# Reading mutations in a minibinder against a Streptomyces AAA domain

The target is an AAA domain-containing protein from Streptomyces, possibly just one domain of it. The site spans β-strands with exposed backbone edges and nonpolar side chains, along with neighboring helices and loops that carry charged groups.

Target sequence: MPGTPTAFDELLRETLPRRPYVIVCDEAQQYRRENFEFLRKLWDTCDPKPAIVFVGGREAYETLESDPALASRIYIRLEILAMTEDEVLKAVPDSHPVWRGVDEALLKRVDDQYALGSFRKWVRVTKHVLKGMEYFKADKVDDRVVGWALKRC

Starting binder sequence: SPESDELYLSVIINKSMSPEEKNEFLSGVIENLKEELQEVVKEKKEKDEDDPEMPELENRIYKLAIIIGGLGAQQAGDLEAVKMYKLKLLMSNI

Predicted structure:
């Protein structure tokens, strides 16, 4: 929802007096250096100290680690490993309507040939599947749509 | 292949917390987010169905529910559920 640093900054300031414990920063790979600098300053000046939870990909992690001011304040790093095949079969159909009711064999094909349990690769192939569904005017994901999508990954 | 390239969650917290203190801290976070969810749901109910802000409110409600569910799964140590909520959150941006 807040897509700009100003709106995000105002939300944090309004929330902190009521919620001193945790600030969740979703899609942190989209944050600019100024956003990270603001969060560092906020953490330094608050009493009690909030926990700031960054959720994001490799780019956000690299930014946090490469900035000594931010890195020195990080105490816990939780790395979420890729999904196993069994986890893919459970999570993917629940994650987006396009995969609902799709044969497990097609899910396994996508995972074996490309995604390998990767959250980001599953998102990428899903975007191409949606485009393929539109291109073929398909009502359901099938081998043709999957093949078309995988070629574009 | 380095599966660690995918997603990271970094937490900046006071290092001195015991496991019990961390659990209580996380419970407090979940409760605060549930209260925020209730406030957004109330705001949605006060608006007309065709209000131009409605899609944004519905998305906010959906994302808050996913985040609350994911944190609860993490607190319970249900790592499989954590992954399911993580994928759901990422897919919510498509």
């Amino acid at each position: 929802m807040p897509g700009t640093p100003t709106a995000f900054d105002e939300l944090l300031r309004e929330t902190l007096p009521r919620r001193p414990y945790v600030i969740v920063c979703d899609e942190a790979q989209q944050y600019r250096r100024e956003n990270f600098e603001f969060l560092r300053k906020l953490w330094d000046t608050c009493d009690p100290k909030p926990a700031i939870v960054f959720v994001g990909g490799r780019e956000a992690y690299e930014t946090l680690e490469s900035d000594p001011a931010l890195a020195s304040r990080i105490y816990i790093r939780l790395e979420i490993l890729a999904m196993t095949e069994d986890e893919v079969l459970k999570a993917v159909p629940d994650s987006h309507p396009v995969w609902r009711g799709v044969d497990e064999a097609l899910l396994k094909r996508v995972d074996d040939q490309y995604a390998l349990g990767s959250f980001r690769k599953w998102v990428r192939v899903t975007k191409h599947v949606l485009k393929g569904m539109e291109y073929f005017k398909a009502d359901k994901v099938d081998d043709r749509v999957v093949g078309w999508a995988l070629k574009r990954c | 292949s380095p599966e660690s390239d995918e997603l990271y969650l970094s937490v900046i917290i006071n290092k001195s917390m015991s496991p019990e203190e961390k659990n209580e801290f996380l419970s407090g976070v979940i409760e605060n987010l549930k209260e925020e969810l209730q406030e957004v749901v109330k705001e949605k109910k006060e608006k007309d169905e065709d209000d131009p802000e409605m899609p944004e409110l519905e998305n906010r409600i959906y994302k808050l529910a996913i985040i609350i569910g994911g944190l609860g799964a993490q607190q319970a140590g249900d790592l499989e559920a954590v992954k399911m909520y993580k994928l759901k959150l990422l897919m919510s941006n498509i």

The 94-residue binder meets this site with a strand and three helices. All structures and binding outcomes here come from computer models, and none is measured. Each candidate is built on and compared with the reference, the best design so far. Mutated residues always belong to the binder, and their contact partners to the target.

## 1. V11G + K83R

Val11, in the binder's strand, packs against target Ile76. Lys83, in helix 3, forms a salt bridge with Glu87, hydrogen-bonds to the Ala82 backbone and lies against Met83 and Phe119.

For this pair, the model expects binding to fall sharply. No reliable pose emerges, so new contacts cannot be assigned. Glycine removes a nonpolar side chain and favors strands poorly, making V11G a plausible cause.

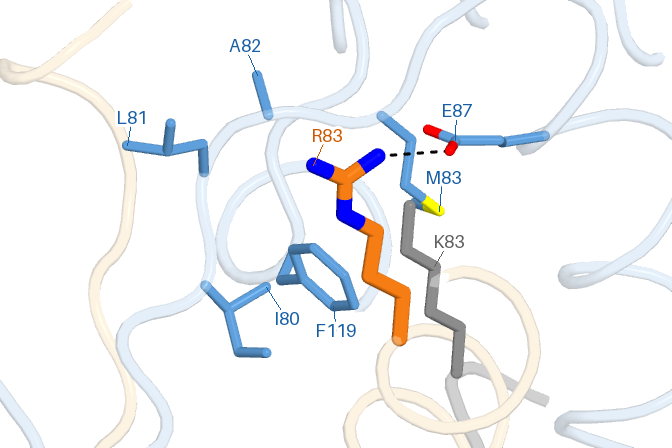
K83R near target Glu87 and Phe119, with the old side chain gray, the new one orange and target residues blue. In every panel, a dashed line is a polar contact in that particular model; the text goes by what most predictions agree on, which may be fewer bonds.

## 2. S10N + N14D

Ser10, in the strand, pairs its backbone with target Phe54. Asn14, in the following loop, has no lasting partner.

The predicted verdict is an improved binder, and this becomes the reference. Asn10 keeps the pairing and reaches Leu64, while Asp14 remains unengaged. Binder Val82 and Lys83 also gain contact with target Ile80. The longer side chain at position 10 may fill space that serine leaves empty.

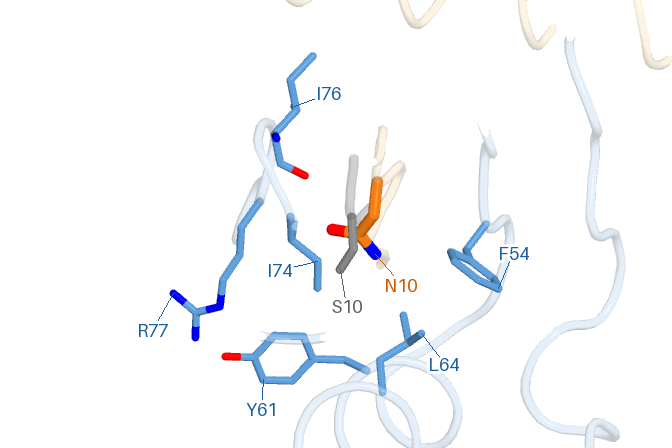
S10N beside target Phe54, Tyr61 and Leu64.

## 3. L9I + E35D

Leu9, in the strand, rests on target Val53, and Glu35, in helix 1, grazes Arg19.

Compared with the reference, these mutations produce equivalent predicted binding and are not kept. Ile9 lightly touches Val53, Phe54, Ile76 and Leu78, and Asp35 still grazes Arg19. Both swaps preserve the original chemistry, which probably explains the tolerance.

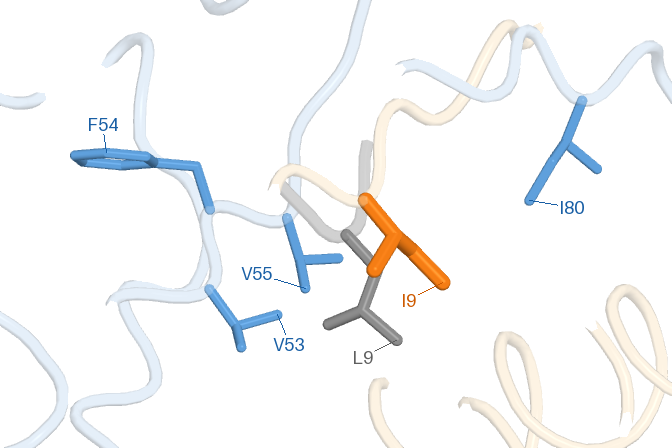
L9I among target Val53, Phe54 and Val55.

## 4. N32Y + L33W

Asn32 and Leu33, neighbors in helix 1, both lie against target Val22.

Here the model expects binding to fall. Neither aromatic replacement finds a steady partner, and the salt bridge from binder Lys63 to target Asp26 disappears. The rings may be too bulky for this part of the interface.

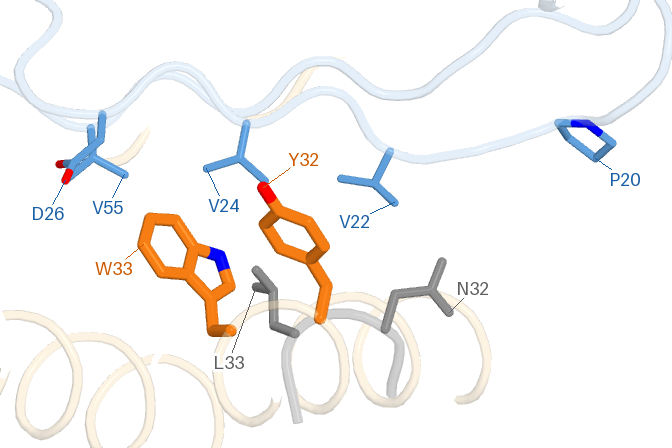
N32Y + L33W near target Pro20, Val22 and Val24.

## 5. N10L + I12V + L90A

In the strand, Asn10 pairs with target Phe54 and touches Leu64, while Ile12 pairs with Ile52 and packs against Trp43, Phe54 and Arg73. Leu90, in helix 3, meets Phe119.

This variant is judged an impaired binder in the prediction. Leu10 keeps its pairing and packs against Phe54, Tyr61 and Arg77, and Val12 retains its partners. Ala90, however, only brushes Val123, and binder Lys86 also loses Phe119. Uncovering that aromatic ring is a likely cost, though no mutation is isolated.

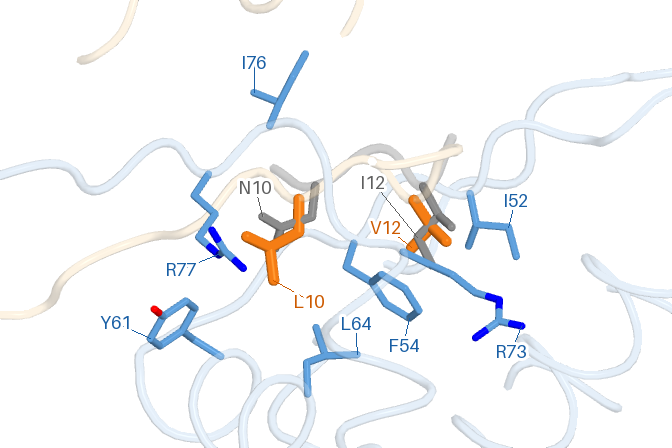
N10L + I12V with target Ile52, Phe54, Tyr61 and Arg73.

## 6. L26W + I94Q

Leu26, in helix 1, just reaches target Ile76. Ile94, the binder's last residue, lies across Val123, Thr126 and Lys127.

Against the reference, the pair gives looser predicted binding. Trp26 has no stable contact. Gln94 touches Val123 and hydrogen-bonds to its backbone but leaves Thr126 and Lys127. The new polar bond may not repay the lost nonpolar packing.

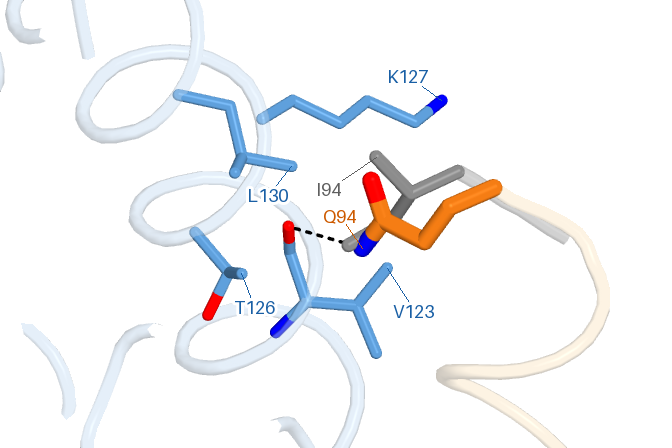
I94Q beside target Val123, Thr126 and Lys127.

## 7. D5S + E56M

Asp5, in the opening loop, forms a salt bridge with target Arg120 and hydrogen-bonds to Ser118 and the backbone of Phe119 and Arg120. Glu56, in helix 2, has no regular partner.

The model expects binding to hold, and the reference stays. Ser5 merely skims Arg58, and Met56 remains unengaged. The contacts do not explain why losing so much polar bonding costs so little.

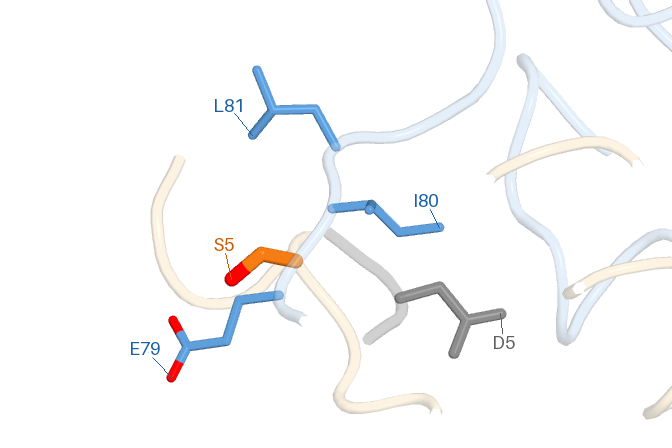
D5S near target Glu79, Ile80 and Leu81, with the old binder laid onto the new pose.

## 8. S1I + M84K

Ser1, at the binder's tip, makes no lasting contact. Met84, in helix 3, lightly touches target Ala91 and Asp94.

The computed verdict is an equivalent binder, so neither mutation is adopted. Ile1 stays free, and Lys84 packs against Ala91. Lysine's hydrocarbon stem can probably stand in for methionine here.

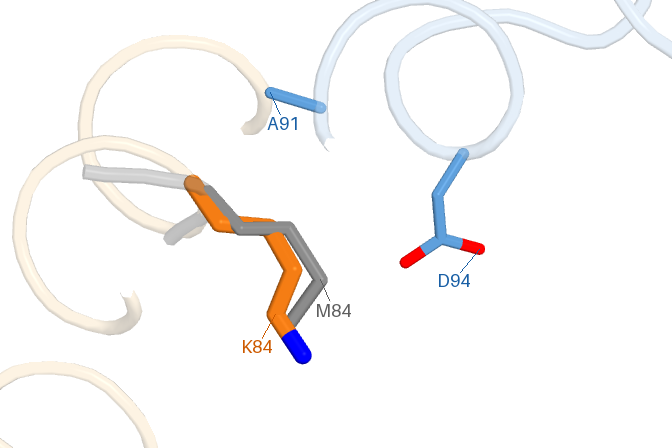
M84K next to target Ala91 and Asp94.

## 9. Y8V + K83R

Tyr8, in the strand, packs against target Leu78. Lys83 bridges to Glu87, bonds to the Ala82 backbone and touches Ile80, Met83 and Phe119.

Predicted binding matches the reference, which is retained. Val8 pairs its backbone with Gly56, while Arg83 keeps only Glu87, salt bridge included. Positive charge may be enough at position 83. Its tolerance of arginine here points toward V11G as the trouble in candidate 1.

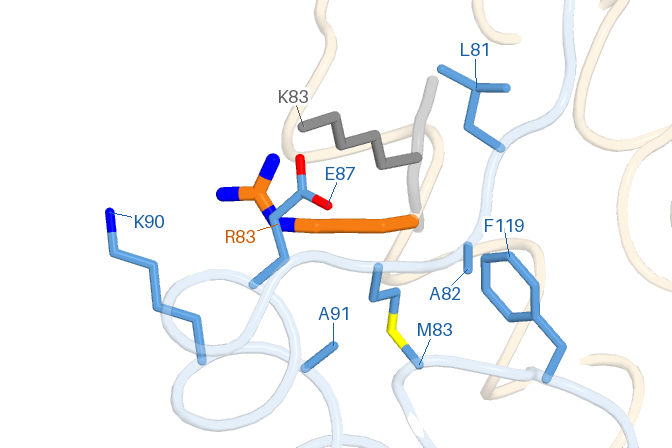
K83R with target Met83, Glu87 and Phe119.

## 10. Y8E + I66A

Tyr8 again starts against target Leu78. Ile66, in helix 2, has no steady contact with the target.

For this pair, the model expects binding to rise sharply, making it the reference. Glu8 pairs with Gly56, packs against Arg58 and hydrogen-bonds to the Tyr61 backbone, although it sits near the like-charged Glu79. Ala66 grazes Ile80, and binder Glu6 and Leu7 gain Leu81 and Val55, respectively. A smaller residue at position 66 might let the strand settle differently, but either mutation could contribute.

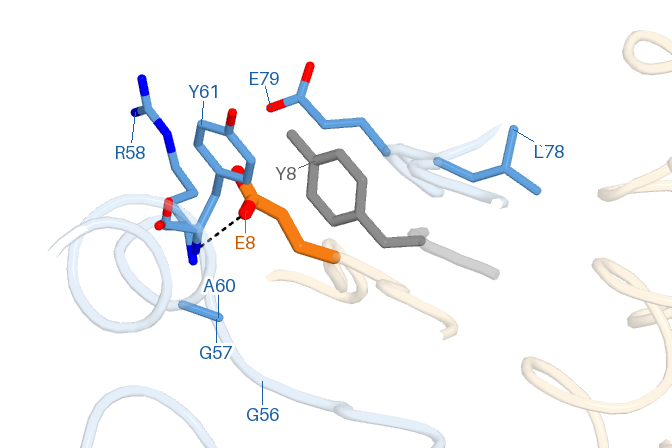
Y8E among target Gly56, Arg58, Tyr61 and Glu79.

## 11. E8Y + L9I + N59D

Glu8 lies by target Arg58, Tyr61 and Glu79, and Leu9 pairs its backbone with Leu78. Asn59, in helix 2, hydrogen-bonds to Arg120.

The prediction is an improved binder, and all three mutations carry forward. Tyr8 keeps the Gly56 pairing, packs against Gly57, Arg58, Tyr61 and Glu79, and hydrogen-bonds to Arg58 and Glu79. Ile9 preserves its pairing. Asp59 forms a salt bridge with Arg120, despite the nearby Asp26.

Relieved repulsion at Glu79 and the new bridge may both help. Since tyrosine returns without apparent cost, I66A looks more likely to have driven the previous gain.

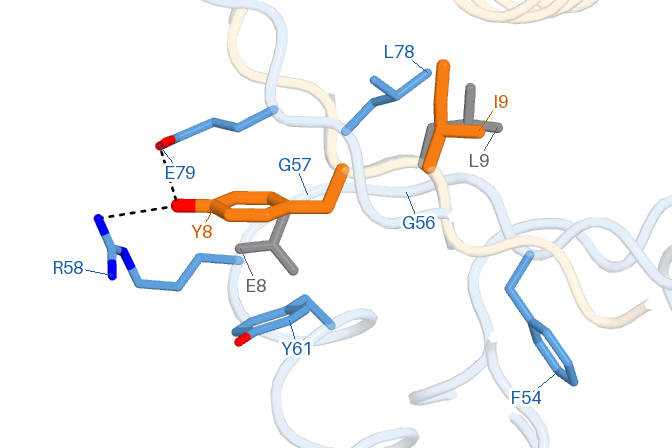
E8Y + L9I with target Gly56, Arg58, Leu78 and Glu79.

## 12. Q74H + K86L

Gln74, in helix 2, rests on target Ile76, and Lys86, in helix 3, on Phe119.

The pair yields equivalent predicted binding and leaves the reference unchanged. His74 and Leu86 keep those same partners, suggesting that packing matters more here than the original amide or charge.

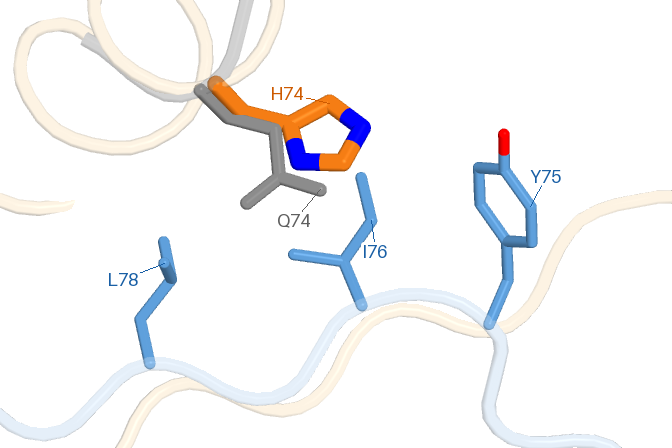
Q74H beside target Tyr75, Ile76 and Leu78.

## 13. P2L + Y62F + A81G

The backbone of Pro2, in the opening loop, hydrogen-bonds to target Arg120, against which Tyr62 of helix 2 packs. Ala81, in helix 3, has no stable partner.

The model expects binding to hold, so the reference stands. Leu2 only brushes Arg120, Phe62 contacts both Phe119 and Arg120, and Gly81 stays unengaged. The tyrosine hydroxyl appears dispensable.

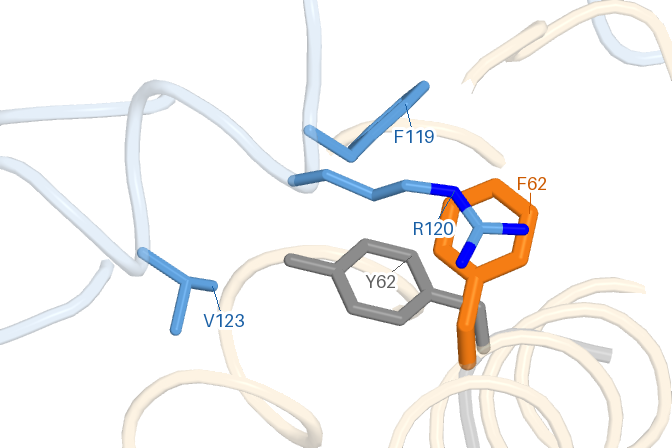
Y62F near target Phe119, Arg120 and Val123.

## 14. L33M + E58S + K86Y

Leu33, in helix 1, packs against target Val22. Glu58, in helix 2, grazes Arg120, and Lys86, in helix 3, lies on Phe119.

The computed verdict is a severely impaired binder. Met33 only skims Val22 and Val24, Ser58 loses contact, and Tyr86 packs against Ile80 and Phe119. Weaker packing at Val22 would echo candidate 4, but the contacts do not account for so large a drop.

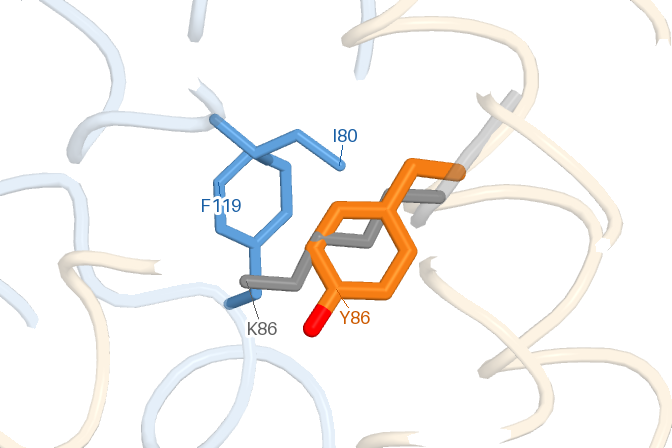
K86Y with target Ile80 and Phe119.

## 15. Y8A + K63Y

Tyr8 spreads across target Gly57, Arg58, Tyr61 and Glu79. Lys63, in helix 2, touches Val55 and forms salt bridges with Asp26 and Glu27.

Relative to the reference, these mutations produce looser predicted binding. Ala8 keeps only the backbone pairing with Gly56. Tyr63 packs against Asp26 and Val55 and hydrogen-bonds to Glu27, but cannot supply the salt bridges. Either loss could matter, although valine's earlier tolerance at position 8 cautions against blaming the missing ring alone.

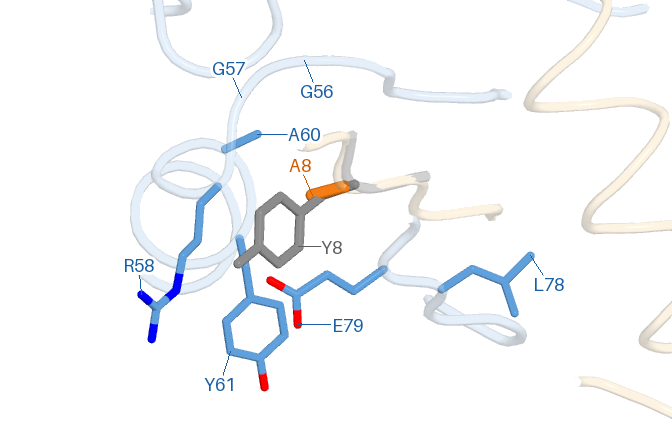
Y8A beside target Gly56, Arg58, Tyr61 and Glu79.

## The resulting design

Candidate 11 is the overall best, with a confidently modelled interface and much stronger predicted binding than the start. It carries L9I + S10N + N14D + N59D + I66A, with tyrosine restored at position 8.

Final binder sequence: SPESDELYINVIIDKSMSPEEKNEFLSGVIENLKEELQEVVKEKKEKDEDDPEMPELEDRIYKLAAIIGGLGAQQAGDLEAVKMYKLKLLMSNI

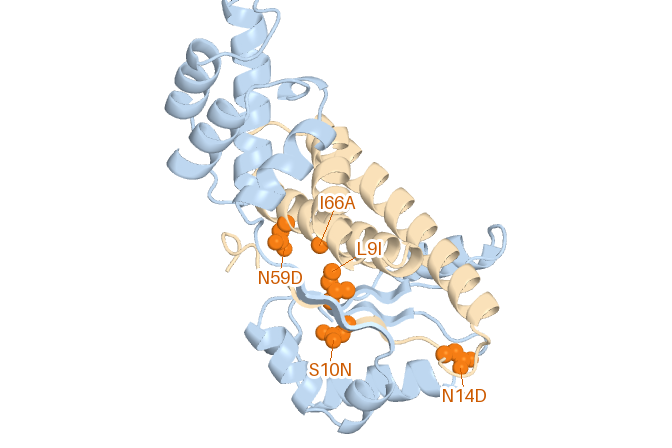
The final complex, with the target pale blue, the binder pale orange and side chains that differ from the start shown as orange spheres.

## What this target wants

The predictions favor a binder strand, positions 7 to 12, that pairs with the target's backbone on both sides: Ile52, Phe54 and Gly56 on one, and Tyr75, Ile76, Leu78 and Ile80 on the other. Branched nonpolar residues suit positions 9, 11 and 12, asparagine suits 10, and tyrosine fits 8, although other residues work there.

Around the strand, they favor leucine at binder position 33 against target Val22, a small residue at 66, an acid at 59 for Arg120, and positive charges at 63 for Asp26 and Glu27 and at 83 for Glu87. Nonpolar binder residues at 87, 90, 91 and 94 cover the target surface around Phe119, Val123 and Thr126.

The predictions disfavor glycine at binder position 11, bulky aromatics at 26, 32 and 33, alanine at 90, glutamine at 94 and loss of the charge at 63. Because every mutation arrives with others, these preferences remain inferences about individual positions.